# A nanobody against a Burkholderiales DUF2262 protein

The target was a DUF2262 domain-containing protein from Burkholderiales.

Target sequence: MDHPVLGRLEPDPQISGELAGSVTLNGATIELRIEPGEDTLEATLASASHAVTSLADLDARCRALAAAEFLGSYNSDWRFGARDQADGTTETFEKPLLDAAGFAAALQPVALDVRGARSLGLSYGDGDMFWGHWVRVGSFDGPGFEDTHVSLEG

Starting nanobody, numbered sequentially: QVQLVESGGGLVQAGASLRLSCAASGSISDDDDYVMGWYRQAPGKQRELVAAIRDKKGERNYADSVKGRFTISRDRAKNMVYLQMNSLKPEDTAVYYCNFYLILEPYGEDSWGQGTQVTVSS

Backbone model:
């Protein structure tokens, strides 16, 4: 289907009931996923259109929420590692200590998902901070993002 | 798609050691880039990272609170991951969960075991 705001949407070849498309965020193309669930397709598309219209603002808010949730544990735990060497010794390594701005800048937006009229989220590649987890910032109250959840997802 | 079964928990005194085991089964490709590890959750607290190991590179990560006391290891042929816990403290009391995830898998979810209780008495 073609949507005036969301562009071309096609059924997902692997996930029944899901539509797939793409949107532009700050010059980059990211994935768009739409699933009505128990809501109408029309209500779901309206929620998606609202989110896409304000996507740059939503992105900035999501990066700040992700930093608020995970910057501390990144600096204290996730940035450290160890690897075994050929000579039988163990090499430790550390990734950079970050501030909130550095953390937010390291996230790489990859997808917007919209589920029904009230649930949506932005997912980010982790910028090598969380050992290959996605960072997802979700809302349970639509594009207003007043009731949010931030998670590491694999 | 991946099932995880933990074992090795129990009740021990402070200063003792335990070894946790996690068996993974299901659809794991030789080409997959994945992490296995251990998290723990004490009553009234959030689940927290304990240790992780990346399969392909063998790189390991430890929470600061267990560094030097716990060691994660892997038997790739048996699809097992182990957590050797030495110098146990009452603060280590928690349910320990085995964890699996694919590196940078969009819309994927971590796989979790059902947990094994570790109780450390003073």

All structures and effects on binding described here were predicted by computer, not measured.

## CDR3 and CDR2 at the interface

Round 1 introduced Y107T in CDR3, and the modelled interface deteriorated. The tyrosine had rested against target R33 and A111, whereas the threonine variant could not be placed with confidence. A short, branched side chain probably could not replace the ring's broad surface.

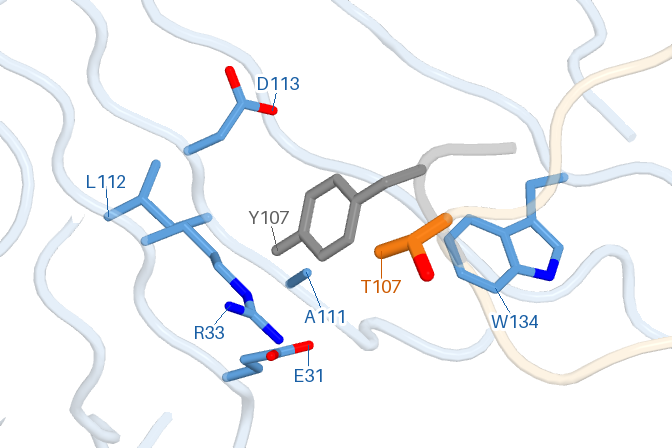
Y107T near target R33 and A111, with the old side chain gray, the new one orange and target residues blue. These views use one predicted model apiece and draw its polar contacts as dashes; some don't hold up in repeat predictions, and the text doesn't count them.

In round 2, the CDR2 mutation N61S was predicted to destabilize the complex. The asparagine had hydrogen-bonded to the backbone of target D77 and F80 and leaned on target W131. No reliable binding arrangement emerged for serine, which may be too short to bridge those groups.

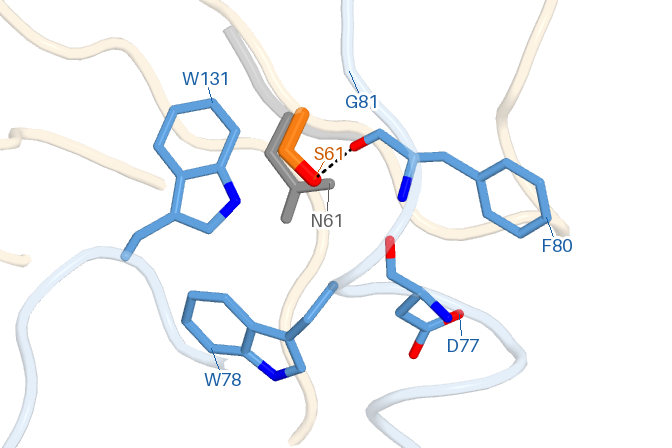
N61S with target D77, F80 and W131.

D110M, in round 3, was computed to be strongly unfavorable. This CDR3 aspartate had formed hydrogen bonds with target H133 and the backbone of G154, the chain's last residue. Methionine is a poor substitute for such polar contacts, although the variant's uncertain placement left the cause open.

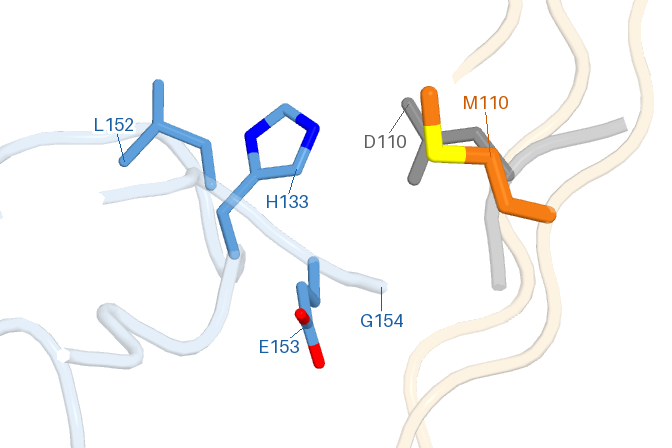
D110M laid onto the earlier design's pose, beside target H133 and G154.

Round 4 combined Y107F and G108Y, giving a variant predicted to bind more weakly. Previously, binder Y107 had touched target R33 and A111, and binder G108 had made a backbone hydrogen bond with target G154. The new complex was too uncertain to interpret, and neither mutation could be blamed alone. The starting design remained the running best.

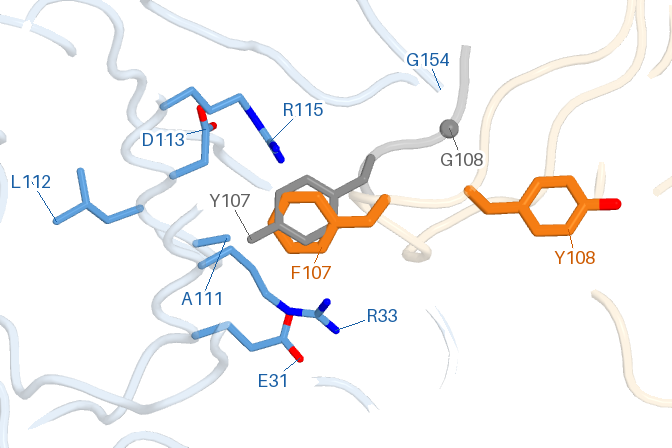
Y107F and G108Y near target R33, A111 and G154.

## CDR2 and the target strand around A82

With R60Y in round 5, the modelled interface improved. The arginine had made a backbone hydrogen bond with target A82 and a salt bridge with D84. Tyrosine kept the backbone bond, hydrogen-bonded to D84 and lay along A82, R83 and D84, while binder R54 gained contact with target W131. A ring covering the strand, tipped with a polar group, was apparently worth more than the charge pair. R60Y was carried forward in the new running best.

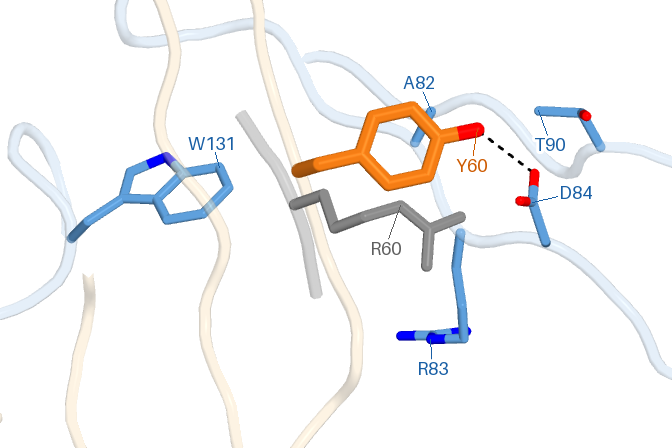
R60Y beside target A82, R83 and D84.

Round 6 tested R54K in CDR2 and left predicted binding about the same. Lysine, also long and positive, lay against target W131 as arginine had. Elsewhere, binder Y101 gained packing on target G132 but lost its hydrogen bond to H133. The mutation was not adopted.

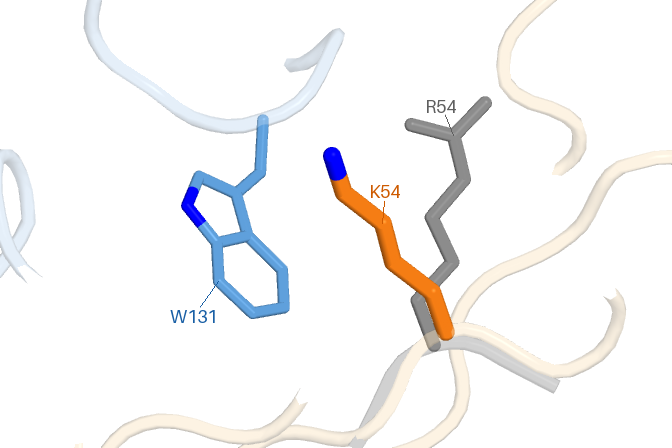
R54K next to target W131.

G58R and Y60R together, in round 7, were predicted to destabilize the complex. Binder G58 had only grazed target A82 and R83, and its replacement packed against D84 and bonded to its backbone. At binder position 60, the salt bridge to target D84 returned, but the ring's packing disappeared. Undoing round 5 plausibly contributed, while the separate effect of G58R remained unknown.

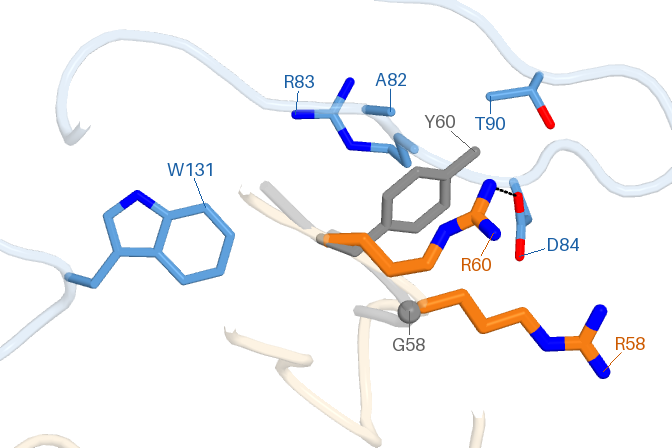
Y60R and G58R along target A82, R83 and D84.

## Around the target's W131 loop

Round 8 paired Y101G with G108F in CDR3, and the modelled interface deteriorated. Binder Y101 had hydrogen-bonded to target H133 and the W131 backbone, and had packed against H133 and G154. Glycine held no lasting contact there. Phenylalanine at binder position 108 merely brushed target W134 and G154, without the earlier backbone bond. Either loss could have mattered, and a new salt bridge between binder R54 and target D128 evidently did not compensate.

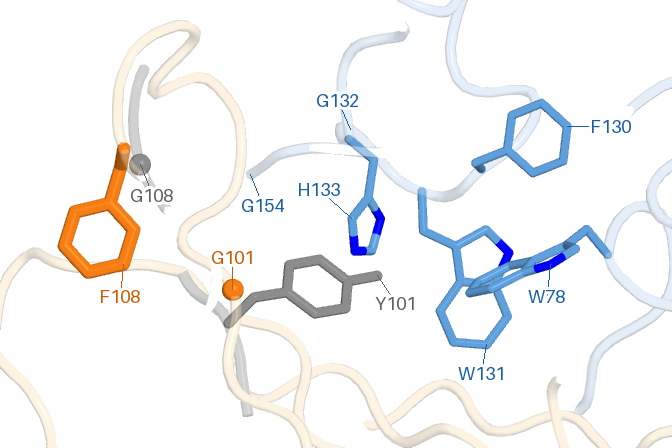
Y101G and G108F with target W131, H133 and G154.

The CDR1 mutation V35L, in round 9, was computed to be roughly neutral. Leucine settled against target W131, which valine had hardly reached. However, binder Y101 exchanged its hydrogen bonds to target W131 and H133 for contacts with G132, and binder Y107 left target R33. The gains and losses may have cancelled, and valine stayed.

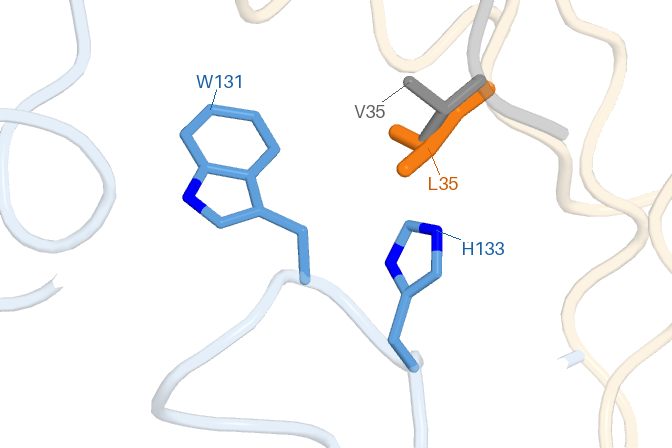
V35L near target W131 and H133.

## Side-chain size and polarity across the CDRs

Y107W, in round 10, made little difference to the modelled interface. In the running best, the tyrosine hydrogen-bonded to target E31 as well as touching R33 and A111. Tryptophan preserved these contacts and added packing on target E31 and W134. The site seemed to tolerate a larger ring without rewarding it, so tyrosine was retained.

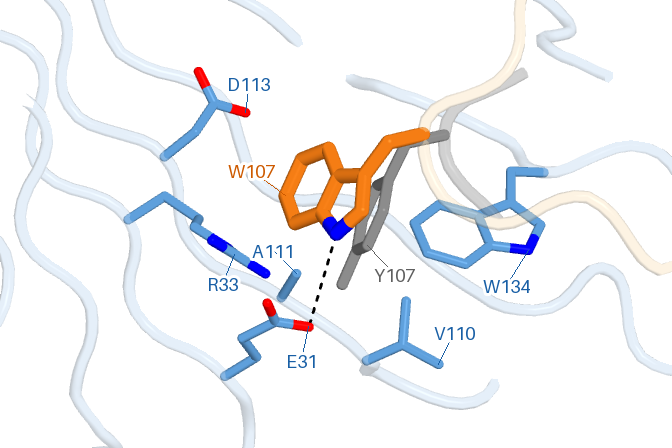
Y107W among target E31, R33, A111 and W134.

In round 11, Y60F was computed to be unfavorable. Phenylalanine kept the backbone bond and packing with target A82, but lost the hydrogen bond to D84 and the packing on R83 and D84. Since only a hydroxyl had been removed, that group probably helped hold the ring along the strand.

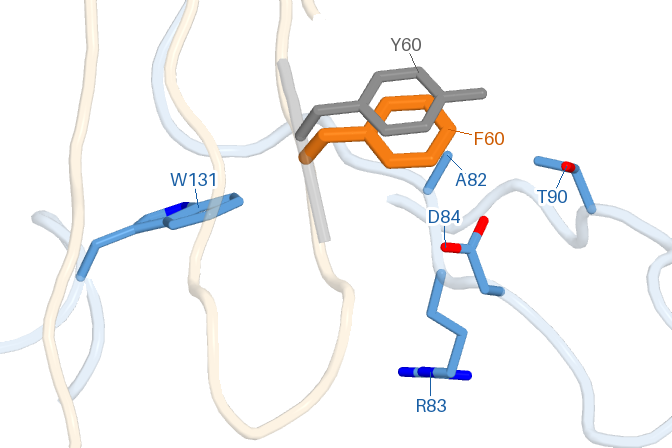
Y60F beside target A82, R83 and D84.

The V35M variant of round 12 was predicted to bind more weakly. Methionine pressed against target W131 more than valine had, and binder Y101 and Y107 shifted much as they did with leucine, with Y107 also reaching target V110. These similar contacts did not explain why methionine fared worse than leucine.

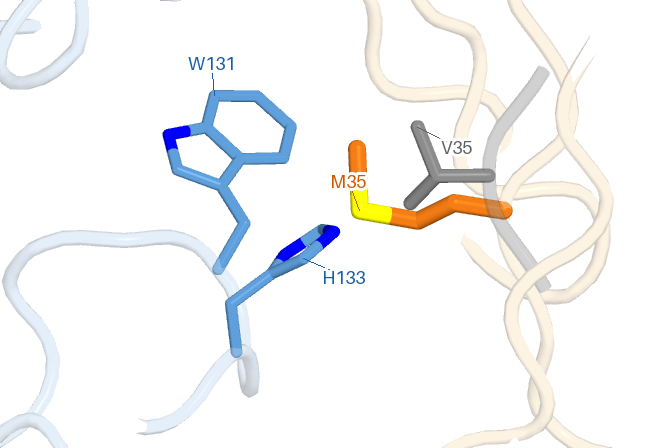
V35M near target W131 and H133.

Round 13 made V35W, and the modelled interface deteriorated sharply. Valine had sat just within reach of target W131, but the tryptophan variant yielded no trustworthy complex. Taken with leucine and methionine, this suggested limited room for long or bulky side chains.

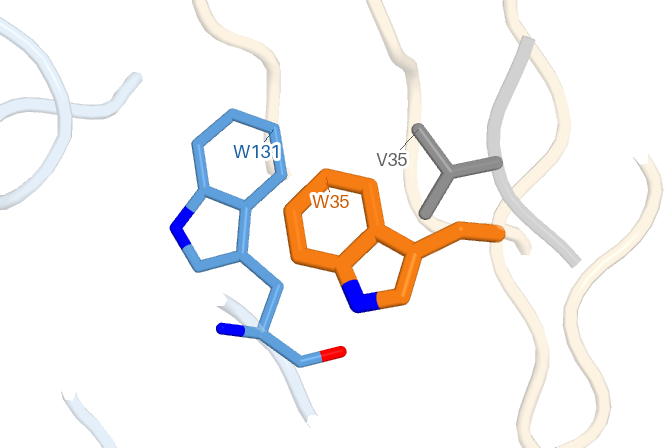
V35W next to target W131.

Y107D, in round 14, was predicted to destabilize the complex. Aspartate formed a salt bridge with target R33, but gave up the ring's packing on R33 and A111. It also put a negative charge near target E31, formerly a hydrogen-bond partner. Repulsion and lost surface probably outweighed the new charge pair. The R60Y design was still the running best.

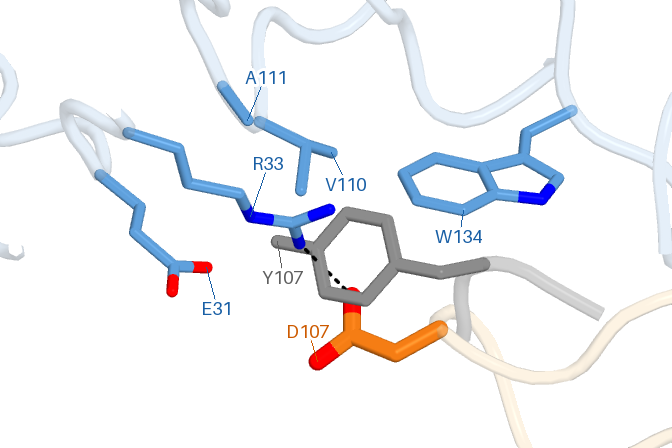
Y107D with target E31, R33 and A111.

Round 15 brought together Y101L and Y107F, and the modelled interface improved. Leucine gave up the tyrosine's hydrogen bonds to target W131 and H133, packing instead against G132, H133 and G154. Phenylalanine moved from target E31, R33 and A111 to V110, S123 and W134, a less charged patch suited to a nonpolar ring.

The surroundings changed too. Binder Y39 gained a hydrogen bond to target H133, and binder R54 a salt bridge to target D128. Binder G108 and D110 lost their hydrogen bonds to the target, with D110 now resting against target G154. CDR3 seemed to have settled into a different fit, for which neither mutation could be credited alone. Both were carried forward in the running best.

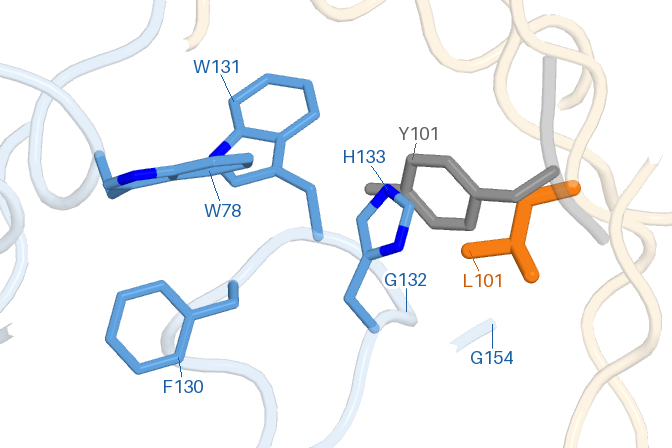
Y101L with target G132, H133 and G154.

## CDR2 and its neighbors

R54K was tested on this background in round 16 and was predicted to bind more tightly. Lysine kept arginine's salt bridge to target D128 and its contact with W131, although it lay near the positive target K95. Binder V35 and A52 gained packing on target W131 as binder E59 lost it, and binder Y39 packed against target H133.

The slimmer side chain may have let its neighbors close around the loop. Its neutral result in round 6, when the D128 salt bridge was absent, suggested that the benefit depended on the surrounding fit. R54K joined the running best.

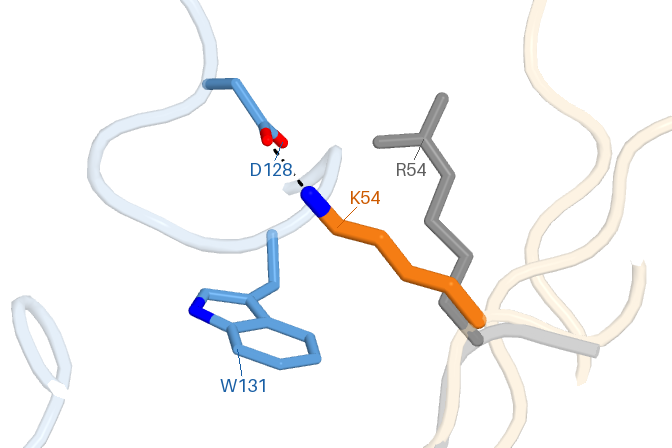
R54K with target D128 and W131.

Round 17 combined Y60R and F107G, which were computed to be highly unfavorable. Arginine again traded packing along the target strand for a salt bridge with D84. Glycine scarcely reached target W134, where phenylalanine had covered V110, S123 and W134. Binder Y39 also lost contact with target H133, and binder Q46 its hydrogen bond to target E69. Removing aromatic packing at separate sites probably loosened the wider interface, though each mutation's share was unknown.

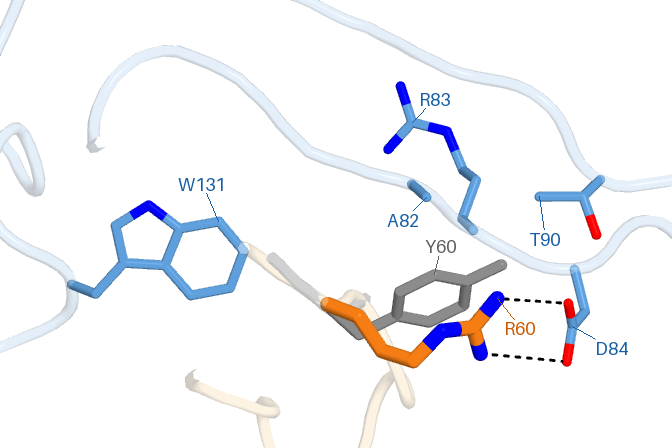
Y60R beside target A82, R83 and D84.

In round 18, E59Y was predicted to destabilize the complex severely. Tyrosine still packed against target R83 and F93, but replaced glutamate's salt bridge to R83 with a hydrogen bond. Binder V35 and A52 lost their packing on target W131, as did binder Y39 on target H133. The lost charge, the added bulk or both may have been responsible, and glutamate was kept.

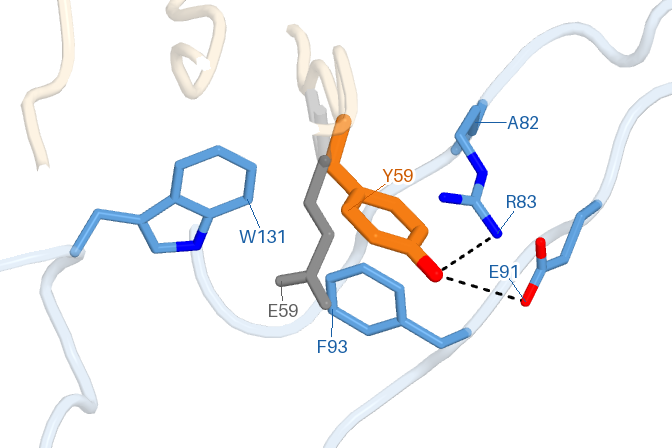
E59Y near target R83 and F93.

## What the target wants from a binder

The overall best design came from round 16 and carried R54K, R60Y, Y101L and Y107F. Its interface was modelled with confidence and was greatly improved over the start.

Final nanobody: QVQLVESGGGLVQAGASLRLSCAASGSISDDDDYVMGWYRQAPGKQRELVAAIKDKKGEYNYADSVKGRFTISRDRAKNMVYLQMNSLKPEDTAVYYCNFLLILEPFGEDSWGQGTQVTVSS

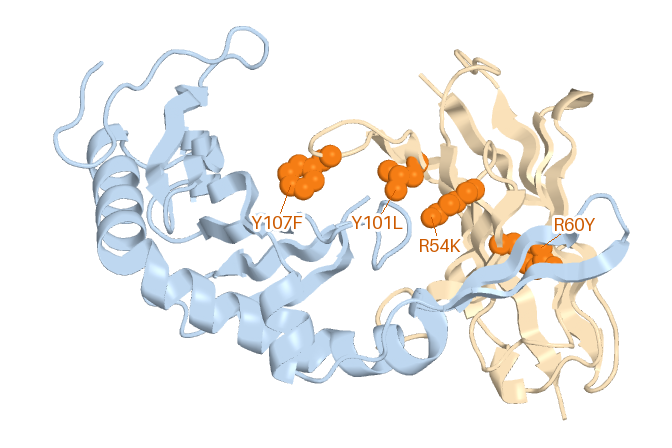
The whole final complex, with the target pale blue, the binder pale orange and side chains that differ from the start as orange spheres.

Along the target's A82–D84 strand, the predictions favored tyrosine at binder position 60, providing both a ring and a hydroxyl, and glutamate at 59 to pair with target R83. They also favored keeping binder N61, whose amide reached the backbone of target D77 and F80.

Around the target's W131 loop, they favored a modestly sized hydrophobic residue at binder position 35 and, with the final CDR3, lysine at 54 facing target D128. In CDR3, the preferred combination was leucine at 101 against target G132, H133 and G154, with phenylalanine at 107 against target V110, S123 and W134. Binder framework residues Y39, Q46, L49, D64 and W112 also made contacts but were never varied.

The predictions argued against small or acidic residues at binder position 107, methionine or tryptophan at 35, tyrosine at 59, arginine or phenylalanine at 60, serine at 61 and methionine at 110. Large rings at 108 appeared only in unfavorable pairs, so the evidence there was weaker. Throughout, an added contact was not enough to predict tighter binding, and each side chain had to be judged together with its effects on its neighbors.